Designing a minibinder for ribosomal protein bS18

The target is bS18, a protein of the small ribosomal subunit, here from Lentisphaerota. Its binding site is a helical stretch of basic and hydrophobic residues, together with neighbouring loops.

Target sequence: MKPANPRRRRRKVVREKACRLCENQIFQIDFKDVELLNRYTTEGGKILPRRITGNCSKHQKLLATAVKRARILALVL

Starting binder, 86 residues: SADRRRLMAYIAKIVPLVAKRLRKKGKSKGQTKMAGNDVTDVITADYDNGLITLDELEAIVNLIDNGDDDDAMDAFIALMKAVANQ

Here is the predicted structure of the unmutated complex.
Amino acid sequence: MKPANPRRRRRKVVREKACRLCENQIFQIDFKDVELLNRYTTEGGKILPRRITGNCSKHQKLLATAVKRARILALVL
Amino acid sequence: SADRRRLMAYIAKIVPLVAKRLRKKGKSKGQTKMAGNDVTDVITADYDNGLITLDELEAIVNLIDNGDDDDAMDAFIALMKAVANQ
């Protein structure tokens, strides 16, 4: 069973480069910036998962909070 | 704790306020339920992080209890905007 791992467990840099928010130096996400939020939500208003957005975990958490506030205030669909 | 119980009691009054407003804006039942869960999550996190106080929430609840739902919703929106600017 323990095969072992043979292969490698290369550690992978999971946030390598896919996070556009890091690349654009965005350190806060404004819940009033509906255009930004809509890039990261579905038509039904659900937050897209990290595998699709490429966001790092910190930005994904900031995005989730901003989207939740925007939903409460009816700023996003 | 007593503070946590008061927090939850205030959230319980604010959730229907938000739900009613969203239904008036034509949101579906599912969207309204999602927003109710969002209210709970956001208020709890803001309180735990020290960004809002029980007194601020109580002021909103007092407006709800007086039947001033539009004023309560305006106060809630203002509170959420103030927190986001911190």
């Amino acid at each position: 069973m323990k095969p072992a791992n043979p292969r490698r467990r290369r550690r992978k840099v999971v946030r390598e480069k896919a996070c556009r928010l890091c690349e654009n130096q965005i350190f806060q996400i404004d819940f009033k910036d509906v255009e930004l939020l809509n890039r990261y939500t579905t038509e039904g208003g659900k937050i897209l998962p990290r595998r699709i957005t490429g966001n790092c975990s910190k930005h994904q958490k900031l995005l989730a909070t901003a989207v939740k506030r925007a939903r409460i205030l009816a700023l996003v669909l | 704790s007593a503070d946590r119980r008061r927090l939850m009691a205030y959230i319980a009054k604010i959730v229907p306020l938000v739900a009613k407003r969203l239904r008036k804006k034509g949101k579906s039942k599912g969207q309204t339920k999602m927003a109710g869960n969002d209210v709970t999550d956001v208020i709890t996190a803001d309180y735990d992080n020290g960004l809002i106080t029980l007194d601020e929430l109580e002021a909103i609840v007092n407006l709800i209890d007086n039947g001033d739902d539009d004023d309560a919703m305006d106060a809630f929106i203002a509170l959420m905007k103030a927190v986001a600017n911190q």

At the start, Asp38, Asp41 and Asp46 on binder helix 2 form salt bridges with target Arg71, Lys68 and Arg69, respectively. Binder Val18, Val39, Val42 and Phe76 surround target Ile72, while the end of helix 4 rests against target Phe31. All structures here are computed, and every verdict on binding comes from a prediction, not a measurement. Each variant is compared with the parent sequence, the best design so far.

1. Problem: What does D68Y/K81M do in a binder loop and helix 4? Solution: It is predicted to impair binding severely. In the parent sequence, binder Asp68 has no lasting target contact, and Lys81 lies against target Phe31. Both edits remove a charge, but the variant cannot be placed reliably, so their effects remain unresolved.

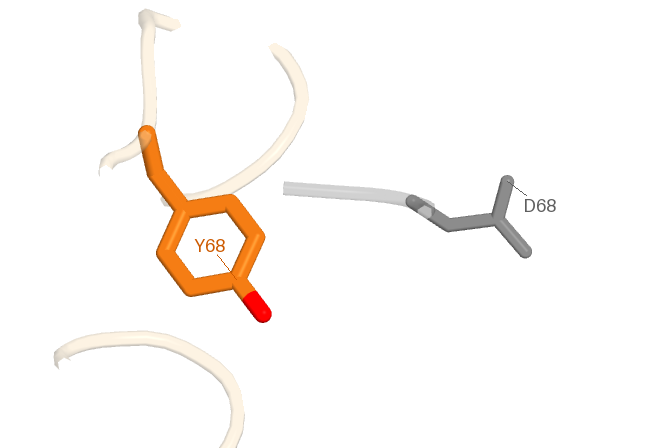
D68Y is overlaid on the earlier pose, with the old side chain gray and the new one orange; target residues, blue in other close-ups, are too distant to appear. Dashes in these pictures mark polar contacts in a single prediction; a bond that most other predictions lack is treated as absent in the text.

2. Problem: How does M80Q/A82S fare on helix 4? Solution: It outperforms the parent sequence in silico, and both edits carry forward. Binder Met80 only grazes the target, whereas Gln80 hydrogen-bonds to target Arg69 and packs against it and Leu73. An amide plausibly suits this boundary between charged and nonpolar surface. Binder position 82 has no stable contact either way, though its contribution cannot be separated.

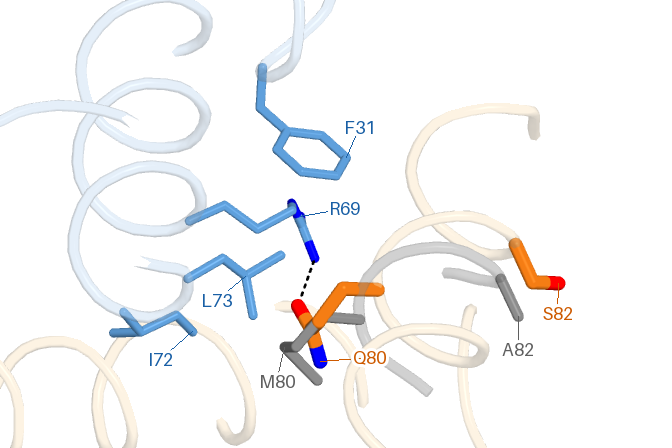
M80Q/A82S is shown with target Phe31, Arg69, Ile72 and Leu73.

3. Problem: What follows from V18F/Q80W, on helices 1 and 4? Solution: The variant underperforms badly in silico, with no dependable pose. Aromatic rings replace binder Val18, which touches target Ile72, and Gln80, which hydrogen-bonds to target Arg69. Crowding or loss of the amide could be responsible.

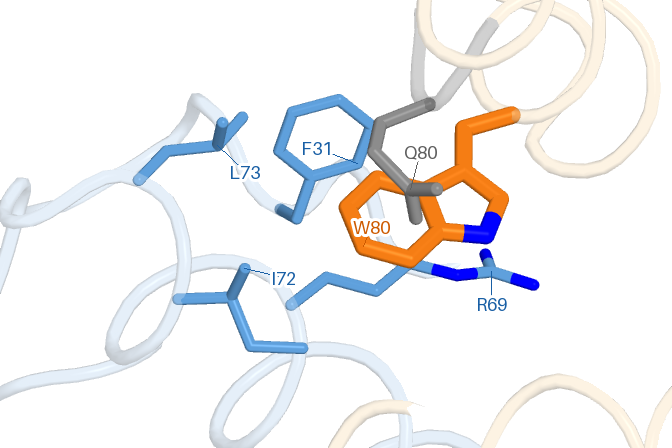
Q80W appears with target Phe31, Arg69, Ile72 and Leu73.

4. Problem: How does helix 4 respond to F76L/Q80E/K81W? Solution: The combination is predicted to be very harmful. Binder Glu80 forms a salt bridge with target Arg69, and Trp81 reaches target Phe31 and Lys32. However, Leu76 loses the phenylalanine's contact with target Ile72, and Glu80 lacks the glutamine's packing on target Leu73. These losses may outweigh the gains.

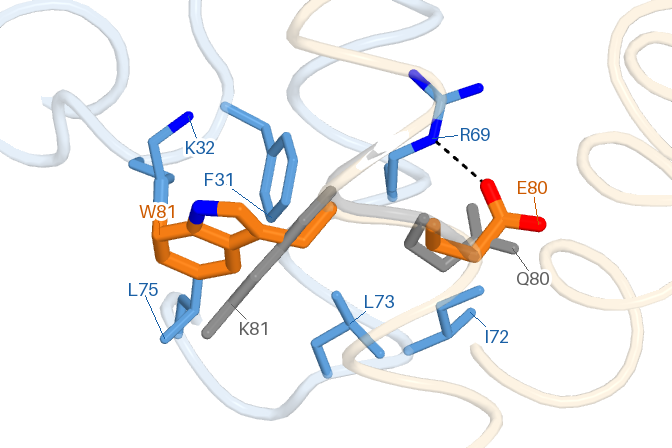
Q80E/K81W is drawn with target residues including Phe31, Lys32 and Arg69.

5. Problem: What about T32V/D38N/V83A, across helices 2 and 4? Solution: These edits are predicted to impair binding greatly. Binder Asn38 still packs against target Lys68 and adds Ile72, but its neutral amide cannot keep the aspartate's salt bridge to target Arg71. That is a plausible cause, since contacts at the other edited positions hardly change.

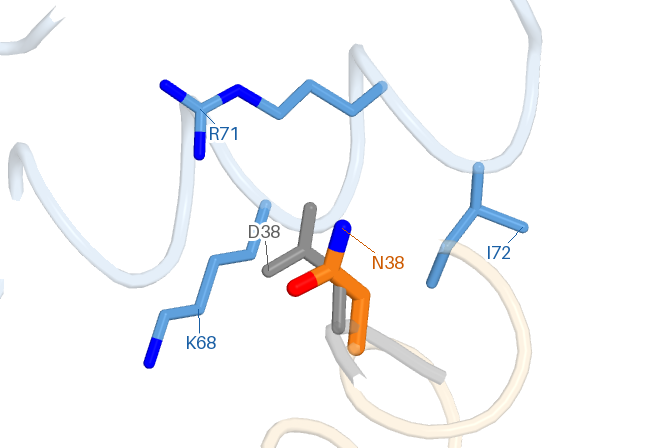
D38N is shown beside target Lys68, Arg71 and Ile72.

6. Problem: What happens when D46W/Q80W puts tryptophans on helices 2 and 4? Solution: The variant underperforms by a wide margin in silico, and its placement is uncertain. Binder Asp46 and Gln80 both make polar contacts with target Arg69. Bulky indole rings are probably poor substitutes for their oxygen atoms.

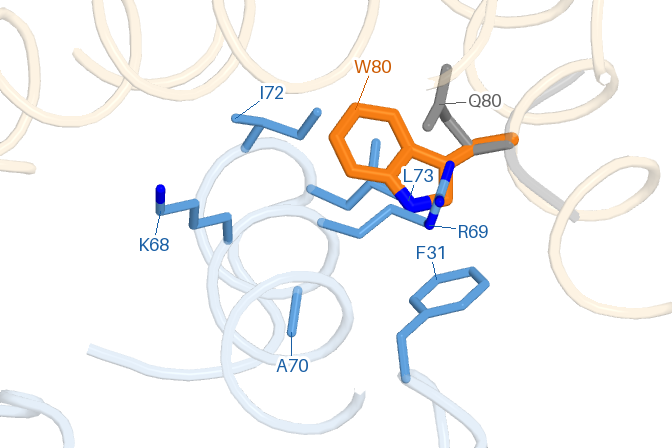
Q80W is laid onto the earlier pose near target Phe31, Arg69 and Leu73.

7. Problem: How does F76K/I77Y, on helix 4, compare? Solution: It is predicted to be very harmful, and no convincing complex emerges. Binder Phe76 normally covers target Ile72, while Ile77 brushes target Leu73. A charged lysine and a larger tyrosine may fit this hydrophobic patch poorly.

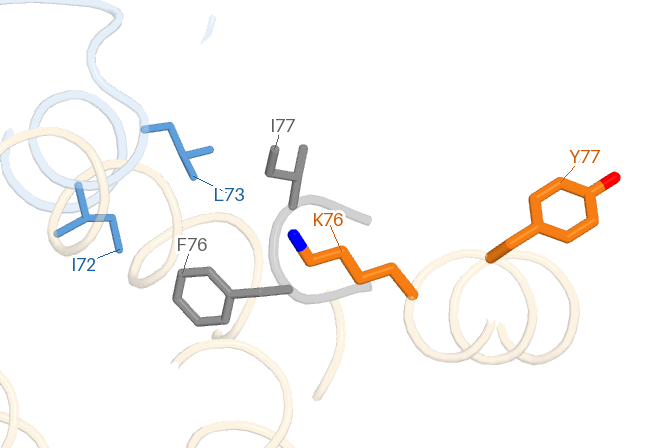
F76K/I77Y is superimposed on the earlier pose with target Ile72 and Leu73.

8. Problem: What does V18W/K25W do on helix 1? Solution: In silico, it heavily underperforms the parent sequence. Binder Val18 and Lys25 originally meet target Ile72 and Ala74, respectively. There may be too little room for tryptophans, although no trustworthy pose is available to confirm this.

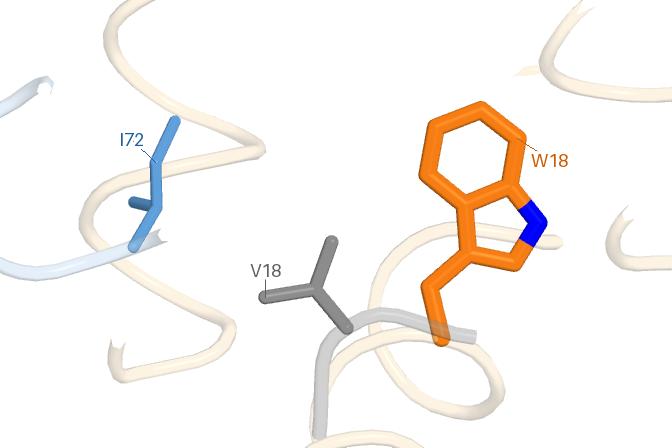
V18W is overlaid on the earlier pose beside target Ile72.

9. Problem: What comes of G30S/K81M, on helices 2 and 4? Solution: The pair is predicted to improve binding and joins the parent sequence. Binder Lys81 now only skims target Phe31, whereas Met81 packs against both Phe31 and Lys32. A flexible, uncharged side chain plausibly suits an aromatic ring beside a positive charge. Binder position 30 stays off the interface. Since variant 1 also contains K81M, suspicion there shifts toward D68Y.

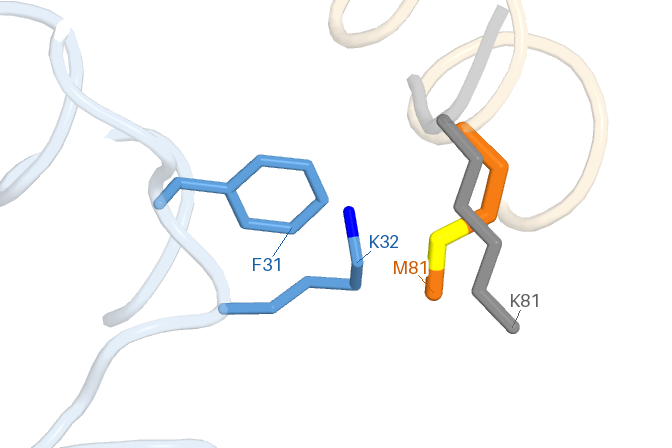
K81M appears with target Phe31 and Lys32.

10. Problem: How does P16A/K24R/D68K fare in helix 1 and a loop? Solution: It underperforms in silico. None of these positions holds a target contact before or after. Elsewhere, binder Gln80 stops packing against target Arg69 and Leu73, and binder Lys27 loses a hydrogen bond to the backbone of target Val76. Some other packing appears, and the effect seems indirect.

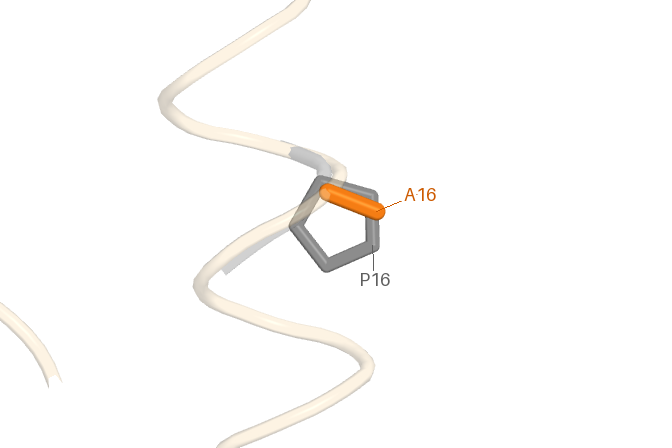
P16A is shown with no target residue close enough to draw.

11. Problem: What is the effect of K24R/T32I, on helices 1 and 2? Solution: It is predicted to be harmless but brings no clear gain, so the parent sequence stays. Neither position engages the target, with either its old or its new side chain.

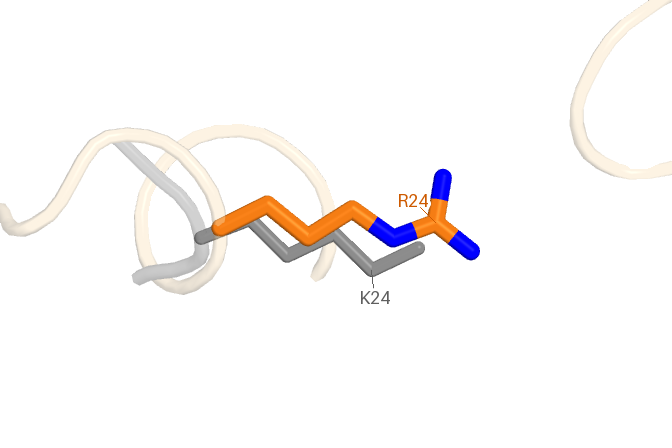
K24R is shown without any nearby target residue.

12. Problem: What does P16A/D68K do without K24R? Solution: This pair is predicted to impair binding sharply. Neither residue contacts the target steadily, yet the contacts lost in variant 10 disappear again. Every variant replacing binder Asp68 fares worse, suggesting that this loop aspartate supports the fold or supplies useful negative charge against a basic target.

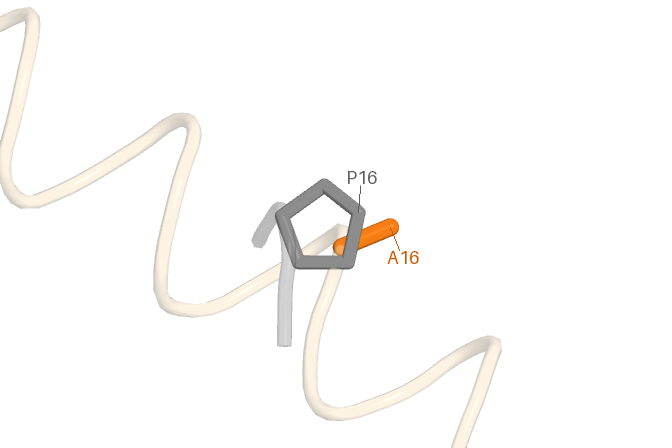
P16A is drawn with no target residue in range.

13. Problem: How does helix 2 take S30G/T32I? Solution: The variant performs about the same in silico and is not kept. Both positions remain off the interface. Restoring glycine at little apparent cost suggests that K81M matters more in variant 9, although T32I prevents a clean comparison.

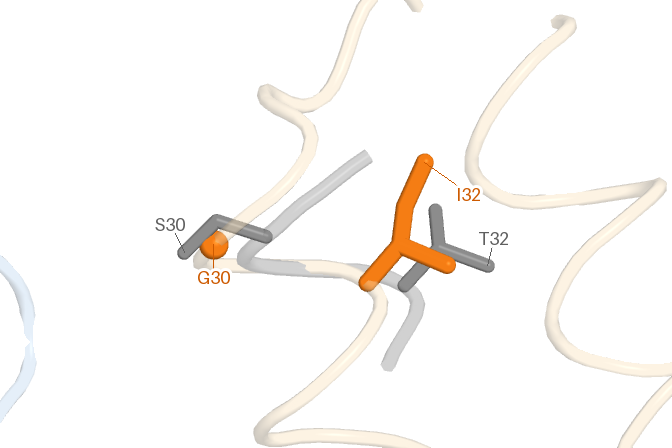
S30G/T32I is shown with no target residue near enough to include.

14. Problem: What results from D38L/F76Y, on helices 2 and 4? Solution: The edits are predicted to be highly harmful, leaving no reliable pose. Leucine cannot reproduce binder Asp38's salt bridge to target Arg71, and tyrosine adds a hydroxyl where binder Phe76 meets target Ile72 and Leu73. Either mismatch could contribute.

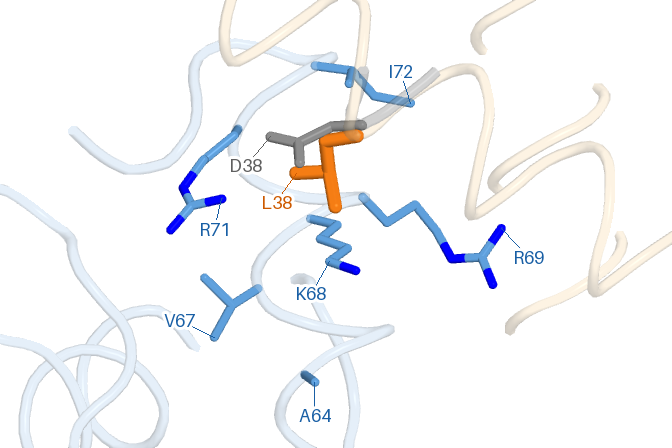
D38L is placed on the earlier pose near target Lys68, Arg71 and Ile72.

15. Problem: What about R21H/D46I, on helices 1 and 2? Solution: The variant strongly underperforms in silico. Binder His21, like the arginine before it, makes only glancing contact. Ile46 gives up the aspartate's salt bridge to target Arg69 and finds no replacement, making it the likelier cause.

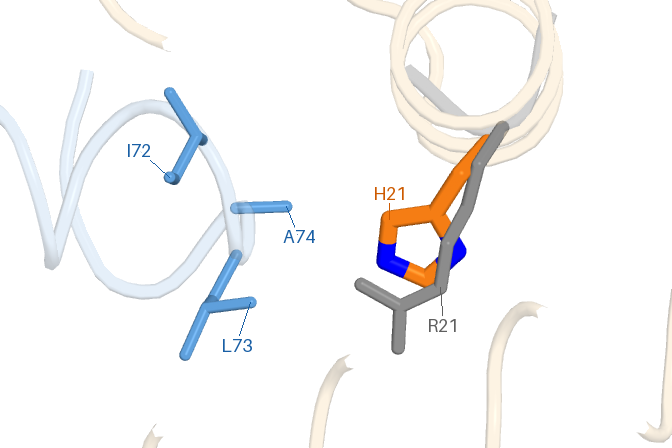
R21H appears with target Ile72, Leu73 and Ala74.

16. Problem: How does P16A/T32I/T44I compare, on helices 1 and 2? Solution: It outperforms the parent sequence in silico and replaces it. No edited residue contacts the target steadily, but the pose shifts. Helix 1 gives up packing on target Ile72 and Ala74, while binder Arg21 hydrogen-bonds to the backbone of target Val76 and binder Leu22 meets target Leu75. Removing a proline may regularize the helix, but the contacts do not reveal which edit drives the change.

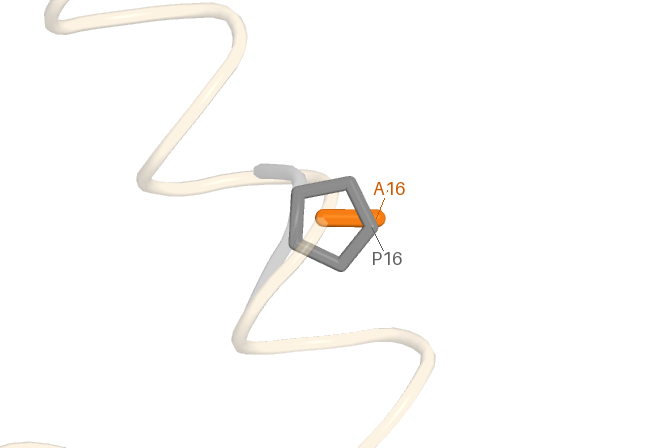
P16A is shown with the old binder laid onto the new pose and no target residue nearby.

17. Problem: What does R21Y/D38M do on helices 1 and 2? Solution: It is predicted to impair binding severely, and the binder cannot be positioned with confidence. The edits remove binder Arg21, which hydrogen-bonds to target Val76, and Asp38, which pairs with target Arg71. Losing these polar anchors probably contributes.

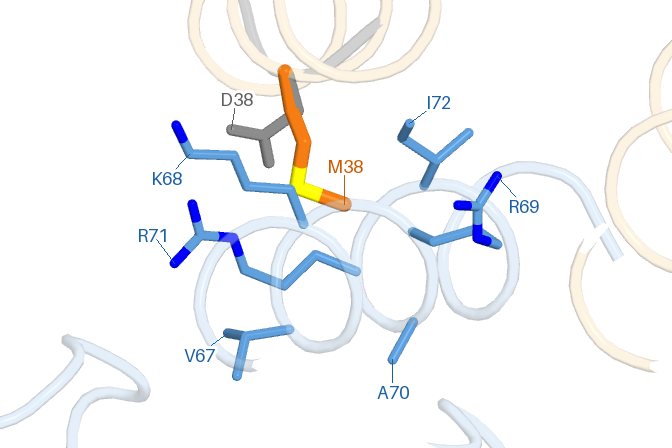
D38M is overlaid on the earlier pose near target Lys68, Arg71 and Ile72.

18. Problem: How does L22R/A84L fare on helices 1 and 4? Solution: It underperforms in silico. Binder Leu84 keeps the contact with target Phe31 and adds Asp30. Binder Arg22 trades leucine's packing on target Leu75 and Val76 for a hydrogen bond to the Ile72 backbone, while binder Arg21 and Lys25 lose their bonds to the target backbone. That exchange may cost more than it returns.

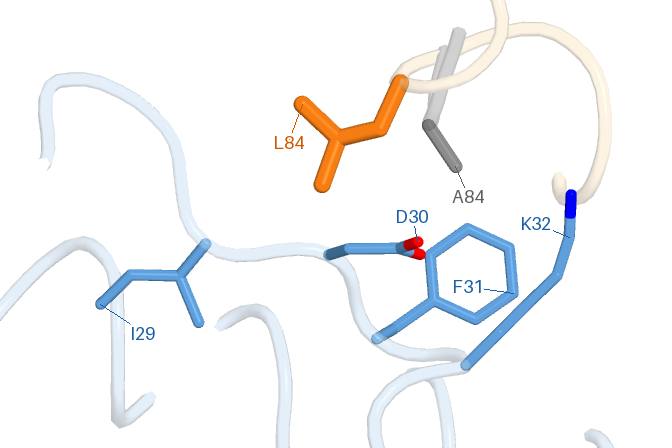
A84L is drawn with target Ile29, Asp30, Phe31 and Lys32.

The best design is variant 16, which carries P16A/G30S/T32I/T44I/M80Q/K81M/A82S. It far outperforms the starting binder in silico, and its interface is predicted with confidence.

Final sequence: SADRRRLMAYIAKIVALVAKRLRKKGKSKSQIKMAGNDVTDVIIADYDNGLITLDELEAIVNLIDNGDDDDAMDAFIALQMSVANQ

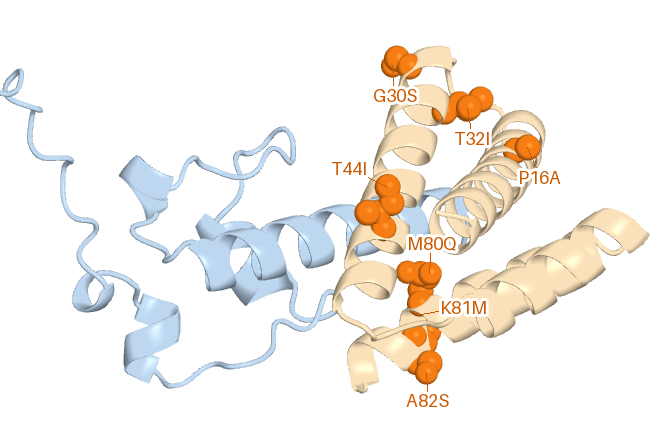
The final complex shows the target in pale blue and the binder in pale orange, with side chains that differ from the start as orange spheres.

Against this target, the predictions favor acidic side chains beside a hydrophobic centre. Binder Asp38, Asp41 and Asp46 pair with target Arg71, Lys68 and Arg69, and the amide of binder Gln80 gives Arg69 another partner. Nonpolar binder residues Val39, Val42 and Phe76 cover target Ile72, Ile77 meets target Leu73, and Met81 and Ala84 lie against target Phe31. At the target's C terminus, binder Leu22 supplies hydrophobic packing while Arg21 and Lys25 hydrogen-bond to the backbone.

The predictions disfavor removing the acids at binder positions 38, 46 and 68, replacing Phe76, charging position 22, or putting large aromatics at 18 and 80. Because the edits come in groups, these preferences are inferences. Overall, the models favor a binder that keeps its salt bridges and fits the hydrophobic patch without excess bulk.